Q: The target is a bacterial Sel1 repeat family protein: MLKIKSIEVEEYIKRAERGEAEAQFYLGLFYEKGYGVGKNLELAVDWYRKSAEQGNELAVAALKRID

The starting antibody Fv, numbered sequentially along each chain, is: VH: QVQLVQSGAEVKKPGASVKVSCKASGYNFTGLQFNWMRQAPGQGLEWMGWINSDNGNTTYADKFQGRVTFTLDTSISTAYMELSRLRSDDTAVYYCARAFFQSSYGPILFNIWGQGTLVTVSS VL: DVVMTQSPLSLPVTLGQPASISCRSSQSLVNIFGIDHLHWYLQKPGQSPQLLIYLMDLPFSGVPDRFSGSGSGTDFTLKISRVEAEDVGVYYCMQNVSTPTTFGQGTKLEIK

Co-folded model of the target and the binder:
């Protein structure tokens, strides 16, 4: 979605940096798919791990999928 | 790891009520949405609504508003669905399902389902 | 309510051949984050539904590579590159971007 690249991505970065597990999962997804940011699997995994450490099962599933 | 175990099959007469239980194990009961679906014989899936395990807030699909009640017993990690004023077209398998992650912005995925409870409504 | 329309409703397939299932929604399934909230479930005979593909194209844990999802907005497709006997069952698309959560009618996949 073209609008992901702009304000919504930046807001998600702020929420993820504050430790919100949902935001961390979506930021991982943005980097995995290149939505609103350049595709970057290393960053995707890093953000997914942070989210998974907080019990986000979507992030756990994402890590298993990327293996 | 996580399991949802539902109560056994029920046979009811029109006008009665039924209460189906859904016991969760292997997971922290808090922070969950317990979703309820049903499936009439030979038919597709129909969402009935959900209950938030933290605050007890409920959302009911309009079709069931006024006839269905979701409740929780956190002491035994169990969610309940009660459907009243039963009629023959309420005959269905009723499922509880757990969502992965709950927020106003996050996806709601039903990755863990109970085994289903057949409720038969007949005279 | 968001209406989810699947086609075909019945899908007989020769073992080893590809299969394709369409799901159309009456409204966009894109959430505020720009992500399609369209999910696919498989209900094998006598079983509860199981998650297959989530957020349009993400395979759930343990789902074989032959399953793939695609689409955007209101038009979505589930593909099975080579149908196996264990793939028999009813496939449902589901949206959860708008309340109430709604499912497609189901597509019954059978080996012919």
């Amino acid at each position: 979605m073209l609008k992901i690249k702009s304000i919504e991505v930046e807001e998600y970065i702020k929420r993820a940096e504050r430790g919100e597990a949902e935001a961390q999962f979506y930021l991982g997804l943005f980097y995995e798919k290149g939505y609103g940011v350049g595709k970057n699997l290393e960053l995707a995994v890093d953000w997914y791990r942070k989210s998974a450490e907080q019990g986000n099962e979507l992030a756990v599933a994402a890590l298993k999928r990327i293996d | 790891q996580v399991q949802l175990v539902q109560s056994g099959a029920e046979v009811k007469k029109p006008g009665a009520s039924v209460k189906v239980s859904c016991k969760a194990s292997g997971y922290n009961f808090t922070g969950l949405q317990f979703n309820w679906m049903r499936q009439a014989p030979g038919q597709g899936l129909e969402w009935m609504g959900w209950i938030n395990s933290d605050n007890g807030n409920t959302t009911y699909a309009d079709k069931f508003q006024g006839r269905v009640t979701f409740t929780l017993d956190t002491s035994i990690s169990t969610a309940y669905m009660e459907l009243s004023r039963l009629r023959s077209d309420d005959t269905a398998v009723y499922y509880c399902a757990r969502a992965f992650f709950q927020s106003s912005y996050g996806p709601i995925l039903f990755n863990i389902w109970g085994q289903g409870t057949l409720v038969t409504v007949s005279s | 309510d968001v209406v989810m329309t699947q086609s075909p409703l019945s899908l007989p397939v020769t073992l080893g051949q590809p299969a394709s299932i369409s799901c159309r929604s009456s409204q966009s399934l894109v959430n505020i984050f720009g992500i399609d909230h369209l999910h696919w479930y498989l209900q094998k005979p006598g079983q509860s539904p199981q998650l297959l593909i989530y957020l349009m194209d993400l395979p759930f844990s343990g789902v074989p590579d032959r399953f793939s999802g695609s689409g955007s907005g209101t038009d979505f497709t589930l593909k099975i590159s080579r149908v196996e006997a264990e793939d028999v069952g009813v496939y449902y698309c589901m949206q959860n971007v708008s309340t109430p959560t709604t499912f497609g009618q189901g597509t019954k996949l059978e080996i012919k």

A: The structures, and every verdict on whether a mutation helps, hurts or preserves binding, are computed rather than measured.

Q: What happens with heavy-chain Y27N and P107L plus light-chain N31Y and L55I?

A: The starting design has no reliable placement on the target, so the old residues' contacts are unknown. The mutant scores level with the start, which remains the running best. Its placement is also uncertain.

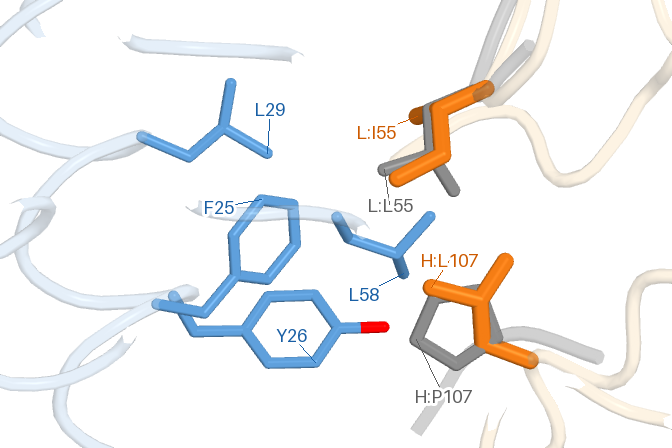
Heavy-chain P107L and light-chain L55I near target Phe25, Tyr26, Leu29 and Leu58, with old side chains gray, new ones orange and target residues blue. These views use one predicted model apiece and draw its polar contacts as dashes; the description keeps to bonds found in a majority of the models.

Q: And heavy-chain Y27F, F100M and Y105H with light-chain Y54I?

A: These aromatic residues have no known partners. Replacing them is predicted to leave stability about unchanged, so the start stays. No dependable binding geometry emerges.

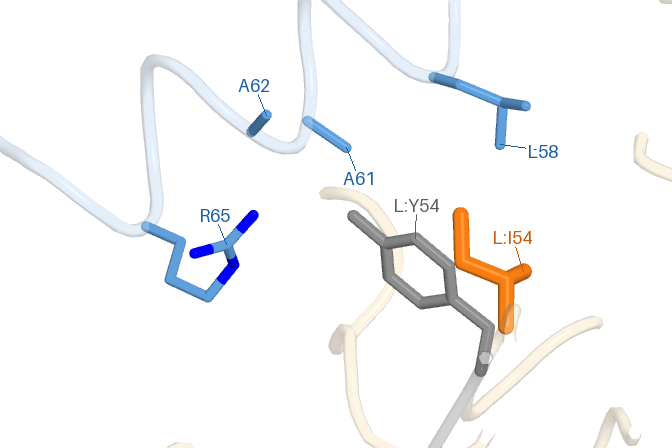
Light-chain Y54I near target Leu58, Ala61, Ala62 and Arg65.

Q: What about heavy-chain F101T and S103Q with light-chain N31S and L55D?

A: Again the original contacts are unknown. This mutant scores below the start and is dropped. With neither design placed reliably, contacts cannot say why.

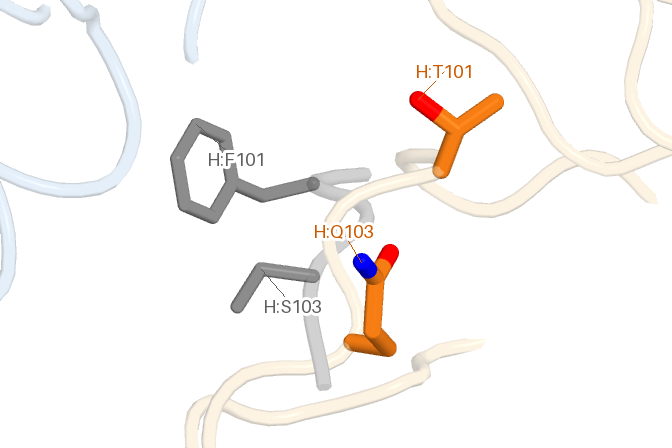
Heavy-chain F101T and S103Q, with the old binder laid onto the new pose and no target residue close enough to draw.

Q: How do light-chain I32V and L58M fare?

A: Neither old residue can be assigned a partner. The pair is predicted to destabilize the complex, and the start is retained. Both swaps are conservative, and the uncertain structure offers no explanation.

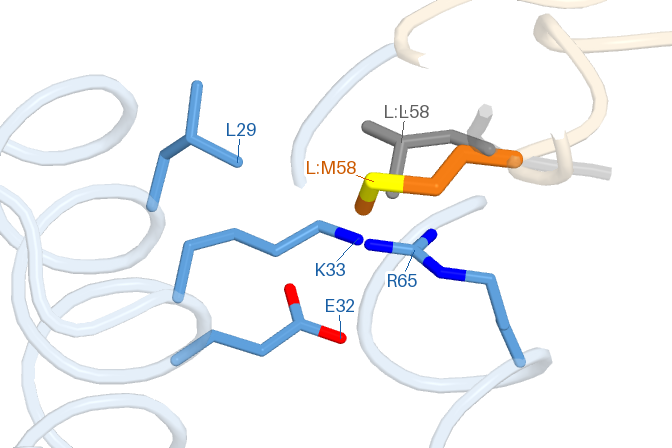
Light-chain L58M near target Leu29, Glu32, Lys33 and Arg65.

Q: What about heavy-chain F100A and Y105G with light-chain I32V and F33L?

A: The old contacts are likewise unknown. The mutant scores above the start and becomes the running best.

An interface now takes shape. Heavy-chain Ala100 makes a backbone-to-backbone hydrogen bond with target Glu57 and rests against target Leu58, while heavy-chain Gly105 has no lasting contact. Light-chain Leu33 lies against target Tyr12, Tyr26 and Phe30, and light-chain Val32 grazes target Glu8. Removing bulky rings may let the loops settle onto the target's helices, though no single mutation can be credited.

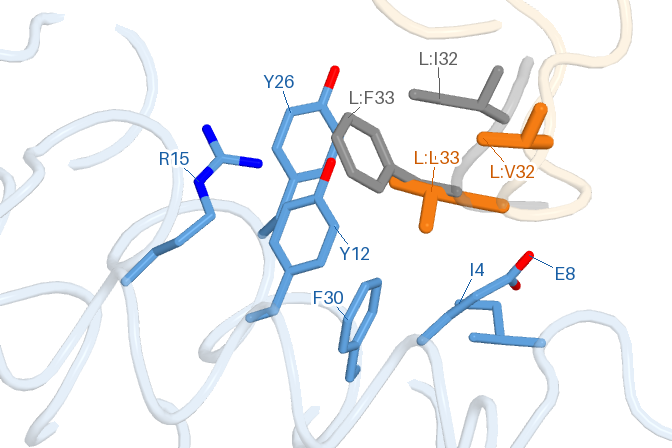
Light-chain F33L and I32V near target Glu8, Tyr12, Tyr26 and Phe30.

Q: What do heavy-chain P107L and light-chain N31Y do in this background?

A: Neither old residue holds a contact with the target. The pair is predicted to stabilize the complex and is carried forward.

Heavy-chain Leu107, in CDR-H3, meets target Phe25, Tyr26 and Leu58, whereas light-chain Tyr31 finds no partner. Light-chain Val32 gains target Tyr12, Tyr26 and Phe30, although light-chain Leu33 loses target Tyr12 and heavy-chain Ala100 loses target Leu58. Covering this hydrophobic patch plausibly helps. Both mutations were in the first mutant too, so their value seems to depend on the surrounding sequence.

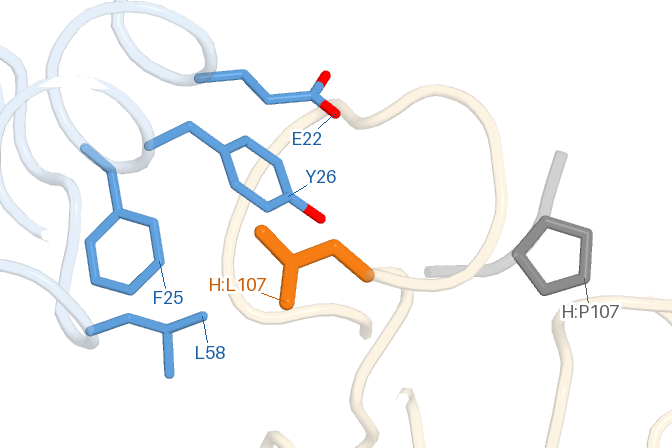
Heavy-chain P107L near target Glu22, Phe25, Tyr26 and Leu58, with the old binder laid onto the new pose.

Q: And heavy-chain F101T, S103N and L107N with light-chain F60H?

A: Heavy-chain Phe101 leans on target Glu22 and Asn56, heavy-chain Ser103 hydrogen-bonds to that glutamate, and heavy-chain Leu107 covers the hydrophobic patch. Light-chain Phe60 contacts target Glu57, Leu58 and Ala61. The mutant scores below the running best.

Heavy-chain Thr101 keeps only target Asn56, heavy-chain Asn103 loses the hydrogen bond, and light-chain His60 merely brushes target Leu58. Heavy-chain Asn107 retains only target Tyr26, adding a hydrogen bond that probably cannot repay the lost nonpolar contact.

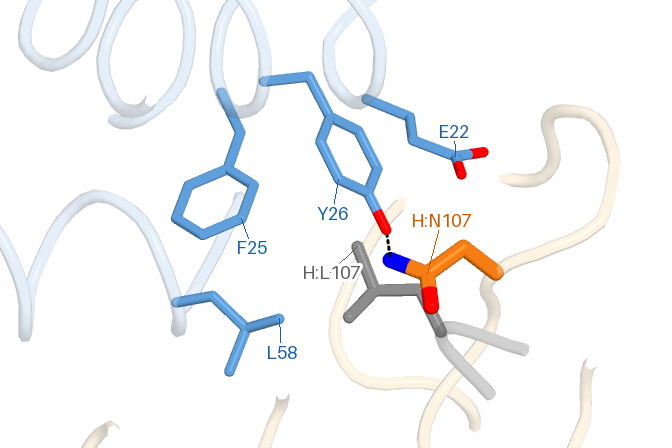
Heavy-chain L107N near target Glu22, Phe25, Tyr26 and Leu58.

Q: What comes of heavy-chain A100E and L107Y with light-chain L33M and F60L?

A: Heavy-chain Ala100 skims target Gly55, Glu57 and Leu58, and light-chain Leu33 contacts target Glu8, Val9, Phe30 and Tyr35. The other two sit as before. The set is predicted to destabilize the complex.

Heavy-chain Glu100 hydrogen-bonds to the backbone of target Glu57 but brings like charges together. Heavy-chain Tyr107 trades the hydrophobic patch for a backbone hydrogen bond to target Glu22. Light-chain Met33 loses target Tyr35, and light-chain Leu60 only grazes target Ala61. Repulsion and poorer packing may outweigh a new salt bridge between light-chain Asp57 and target Lys33.

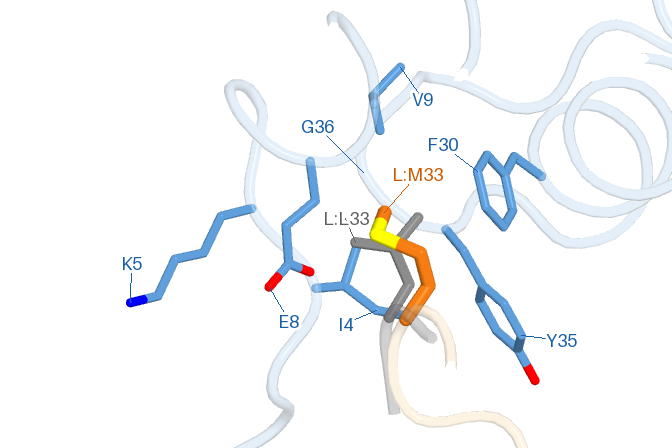
Light-chain L33M near target Glu8, Val9, Phe30 and Tyr35.

Q: What about heavy-chain G31K and G106S?

A: Neither glycine touches the target consistently. This mutant scores above the running best and replaces it. Heavy-chain Ser106 hydrogen-bonds to target Tyr26, while heavy-chain Lys31 has no steady partner. Heavy-chain Ala100 regains target Leu58, and light-chain Phe60 loses target Glu57. The new bond or reduced loop flexibility could be responsible.

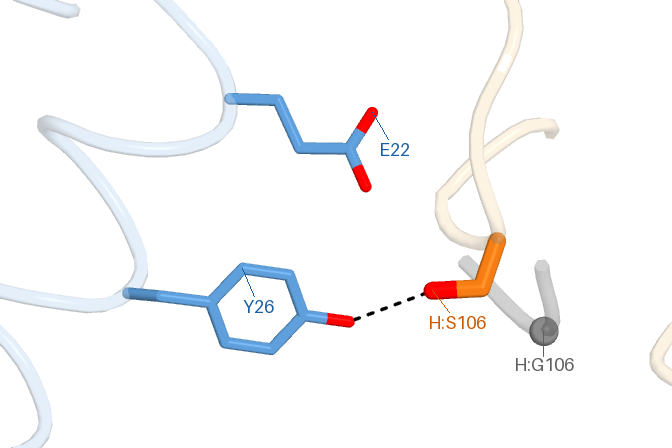
Heavy-chain G106S near target Glu22 and Tyr26.

Q: How about heavy-chain A100K, F101Y and S103E with light-chain F60S?

A: The old heavy-chain residues meet target Leu58, Ala21, Glu22 and Asn56, and light-chain Phe60 covers target Leu58 and Ala61. The mutant scores far below the running best and can no longer be placed reliably. A glutamate beside target Glu22 and the missing light-chain ring are possible causes.

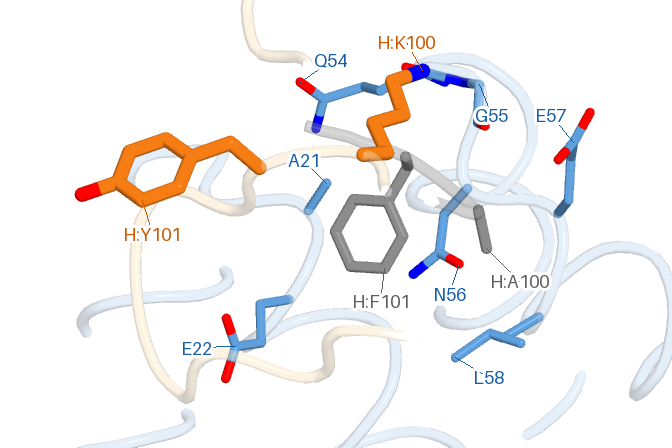
Heavy-chain F101Y and A100K laid onto the earlier design's pose, near target Ala21, Glu22, Asn56, Glu57 and Leu58.

Q: And heavy-chain F101N with light-chain V32I?

A: Heavy-chain Phe101 contacts target Ala21, Glu22 and Asn56, and light-chain Val32 contacts target Tyr12 and Tyr26. Predicted stability is about the same, so neither mutation is kept.

Heavy-chain Asn101 hydrogen-bonds to target Glu22, and light-chain Ile32 adds target Phe30, while light-chain Ile35 loses target Tyr26. Gains and losses seem to balance, suggesting that the ring at heavy-chain 101 is replaceable.

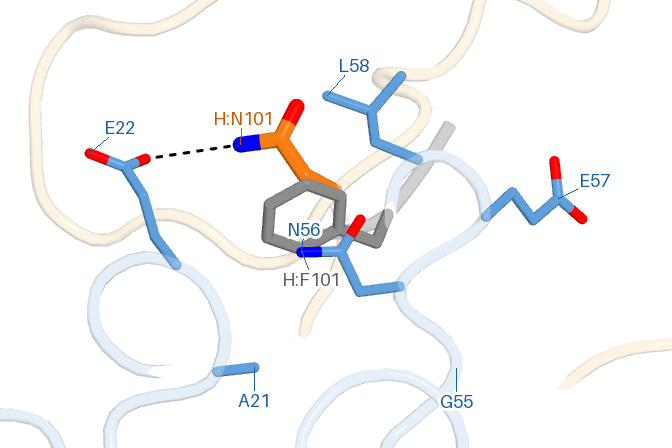
Heavy-chain F101N near target Ala21, Glu22 and Asn56.

Q: What follows from heavy-chain A100Y with light-chain L33V, G34V and I35F?

A: Heavy-chain Ala100 touches target Leu58. In light-chain CDR-L1, Leu33 meets target Glu8 and Phe30, Gly34 has no steady partner, and Ile35 meets target Tyr26 and Phe30. The combination is predicted to destabilize the complex greatly.

The new side chains actually reach more of the target, including Ile4, Leu29 and Tyr35. However, light-chain Tyr54 loses its contact with target Phe25 and its hydrogen bond to the backbone of target Leu58. Added bulk may shift the binder off that anchor.

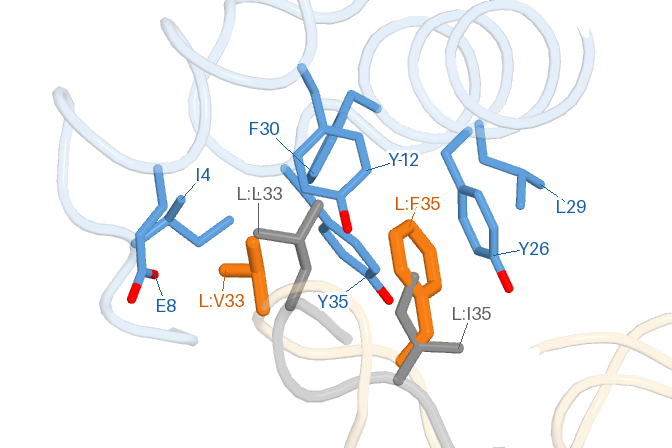
Light-chain L33V and I35F near target Ile4, Glu8, Tyr26, Leu29, Phe30 and Tyr35.

Q: What about heavy-chain F101M with light-chain Y54W?

A: Heavy-chain Phe101 still meets target Ala21, Glu22 and Asn56. Light-chain Tyr54, a framework residue, lies against target Phe25 and Leu58 and hydrogen-bonds to the latter's backbone. The mutant scores far below the running best, with no trustworthy placement. Tryptophan is larger and lacks the hydroxyl, which may spoil the fit, but the methionine could also contribute.

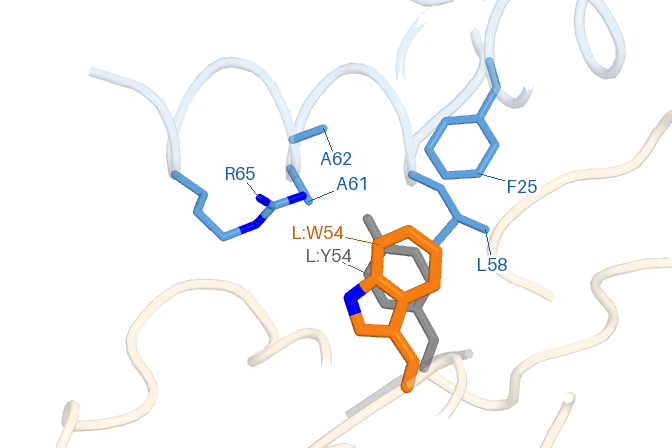
Light-chain Y54W near target Phe25, Leu58, Ala61 and Ala62.

Q: And heavy-chain L109V with light-chain G34D, L58M and P59G?

A: Heavy-chain Leu109 contacts target Leu58. Light-chain Gly34 has no steady partner, light-chain Leu58 touches target Leu29, and light-chain Pro59 touches target Arg65. These mutations are predicted to stabilize the complex, giving a new running best.

Heavy-chain Val109 keeps its contact. Light-chain Asp34 forms a salt bridge with target Lys5, light-chain Met58 spans target Phe25 and Leu29, and light-chain Gly59 only skims the target. Light-chain Asp57 also pairs with target Lys33. Complementary charges around a better-covered hydrophobic patch may explain the gain, though the Lys33 bridge also appears in mutants that score below their running best.

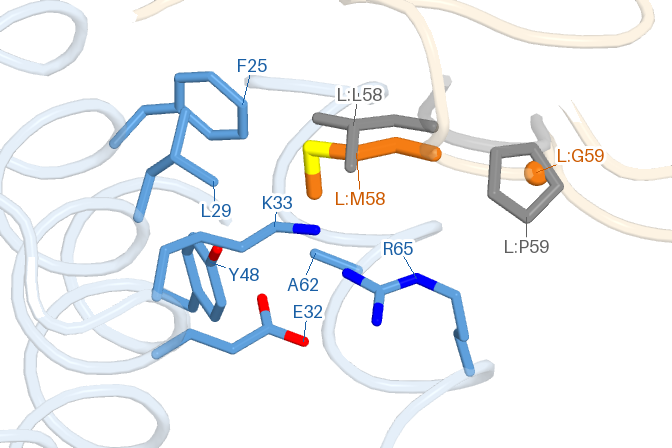
Light-chain L58M and P59G near target Phe25, Leu29, Lys33 and Arg65.

Q: What happens with heavy-chain S103L and L107A plus light-chain V32Q and G59Q?

A: Heavy-chain Ser103 hydrogen-bonds to target Glu22, and heavy-chain Leu107 covers target Phe25, Tyr26 and Leu58. Light-chain Val32 meets target Tyr12, Tyr26 and Phe30, while light-chain Gly59 brushes target Ala61 and Arg65. A large destabilization of the complex is predicted. All the replacements make only glancing contact, so the likely cost is the lost hydrogen bond and hydrophobic packing.

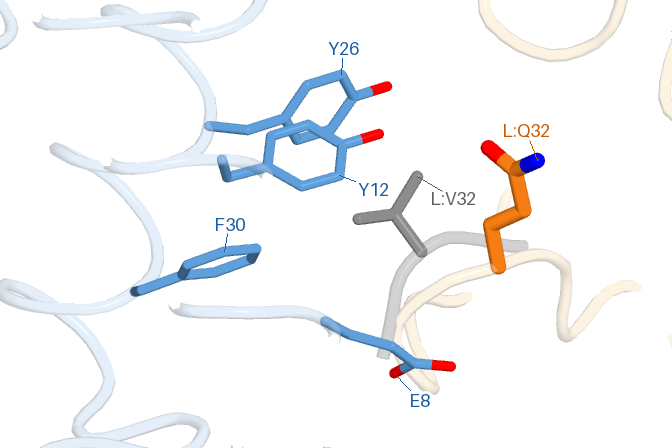
Light-chain V32Q near target Glu8, Tyr12, Tyr26 and Phe30.

Q: How do heavy-chain A100V and S104D fare?

A: The alanine rests on target Leu58, and the serine grazes target Glu22. The mutant scores below the running best. Heavy-chain Val100 keeps its contact, but heavy-chain Asp104 puts a negative charge beside target Glu22, and heavy-chain Ser103 loses its hydrogen bond there. Repulsion is a plausible cause, although the mutations are not separated.

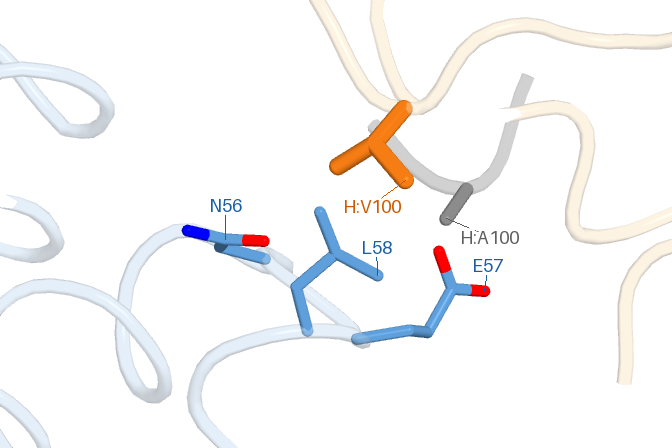
Heavy-chain A100V near target Asn56, Glu57 and Leu58.

Q: What about heavy-chain F101R, S104F and L107F with light-chain I35F?

A: The old heavy-chain residues contact target Glu22, Asn56 and the patch around Phe25. Light-chain Ile35 nestles among target Tyr26, Leu29, Phe30 and Tyr35. This mutant scores far below the running best, and its position on the target becomes uncertain. The larger side chains may crowd the interface, but there are no reliable contacts to confirm it.

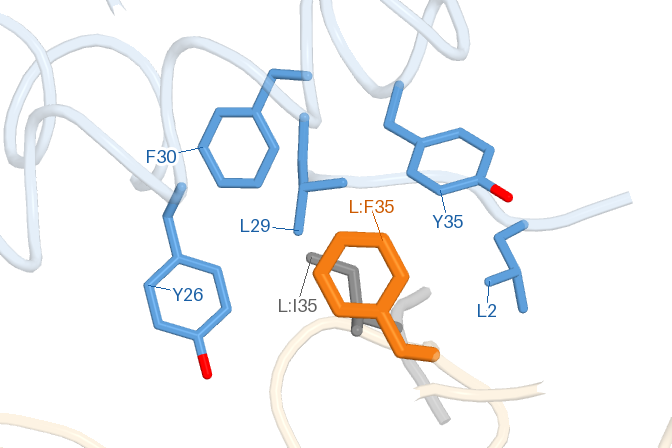
Light-chain I35F near target Tyr26, Leu29, Phe30 and Tyr35.

Q: Which design is best overall?

A: It carries heavy-chain G31K, F100A, Y105G, G106S, P107L and L109V with light-chain N31Y, I32V, F33L, G34D, L58M and P59G. It scores far above the start, and its interface is predicted with confidence.

Its sequence is: VH: QVQLVQSGAEVKKPGASVKVSCKASGYNFTKLQFNWMRQAPGQGLEWMGWINSDNGNTTYADKFQGRVTFTLDTSISTAYMELSRLRSDDTAVYYCARAAFQSSGSLIVFNIWGQGTLVTVSS VL: DVVMTQSPLSLPVTLGQPASISCRSSQSLVYVLDIDHLHWYLQKPGQSPQLLIYLMDMGFSGVPDRFSGSGSGTDFTLKISRVEAEDVGVYYCMQNVSTPTTFGQGTKLEIK

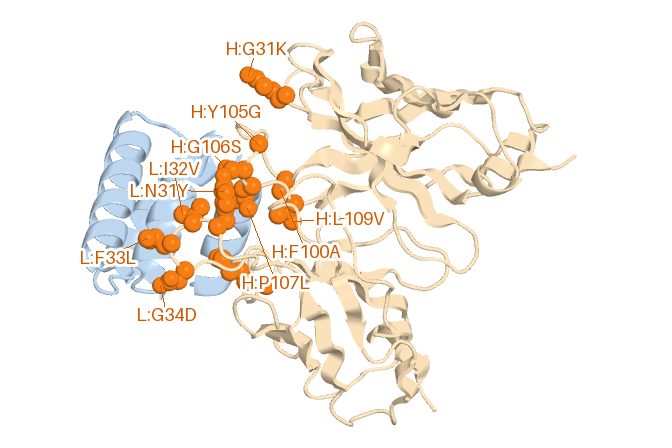
The whole final complex, with the target pale blue, the binder pale orange and side chains that differ from the start as orange spheres.

Q: What does this target want from a binder?

A: The predictions favor aliphatic side chains over the target's hydrophobic face of Phe25, Tyr26, Leu29, Phe30 and Leu58. Heavy-chain Leu107 and Val109 and light-chain Val32, Leu33, Ile35 and Met58 supply them, with a small alanine at heavy-chain 100. Rings suit light-chain Tyr54 and Phe60 beside target Leu58 and Ala61, where the tyrosine also hydrogen-bonds to the target's backbone.

Around that core, they favor polar partners: heavy-chain Ser103 for target Glu22, heavy-chain Arg98 and Asn111 for target Glu57, and light-chain Asp34 and Asp57 for target Lys5 and Lys33.

Because the mutations come in groups, each preference is an inference. With that caution, the predictions argue against acidic residues near target Glu22 or Glu57, extra bulk at heavy-chain 100 or light-chain 35 and 54, and smaller, polar or aromatic replacements for heavy-chain Leu107.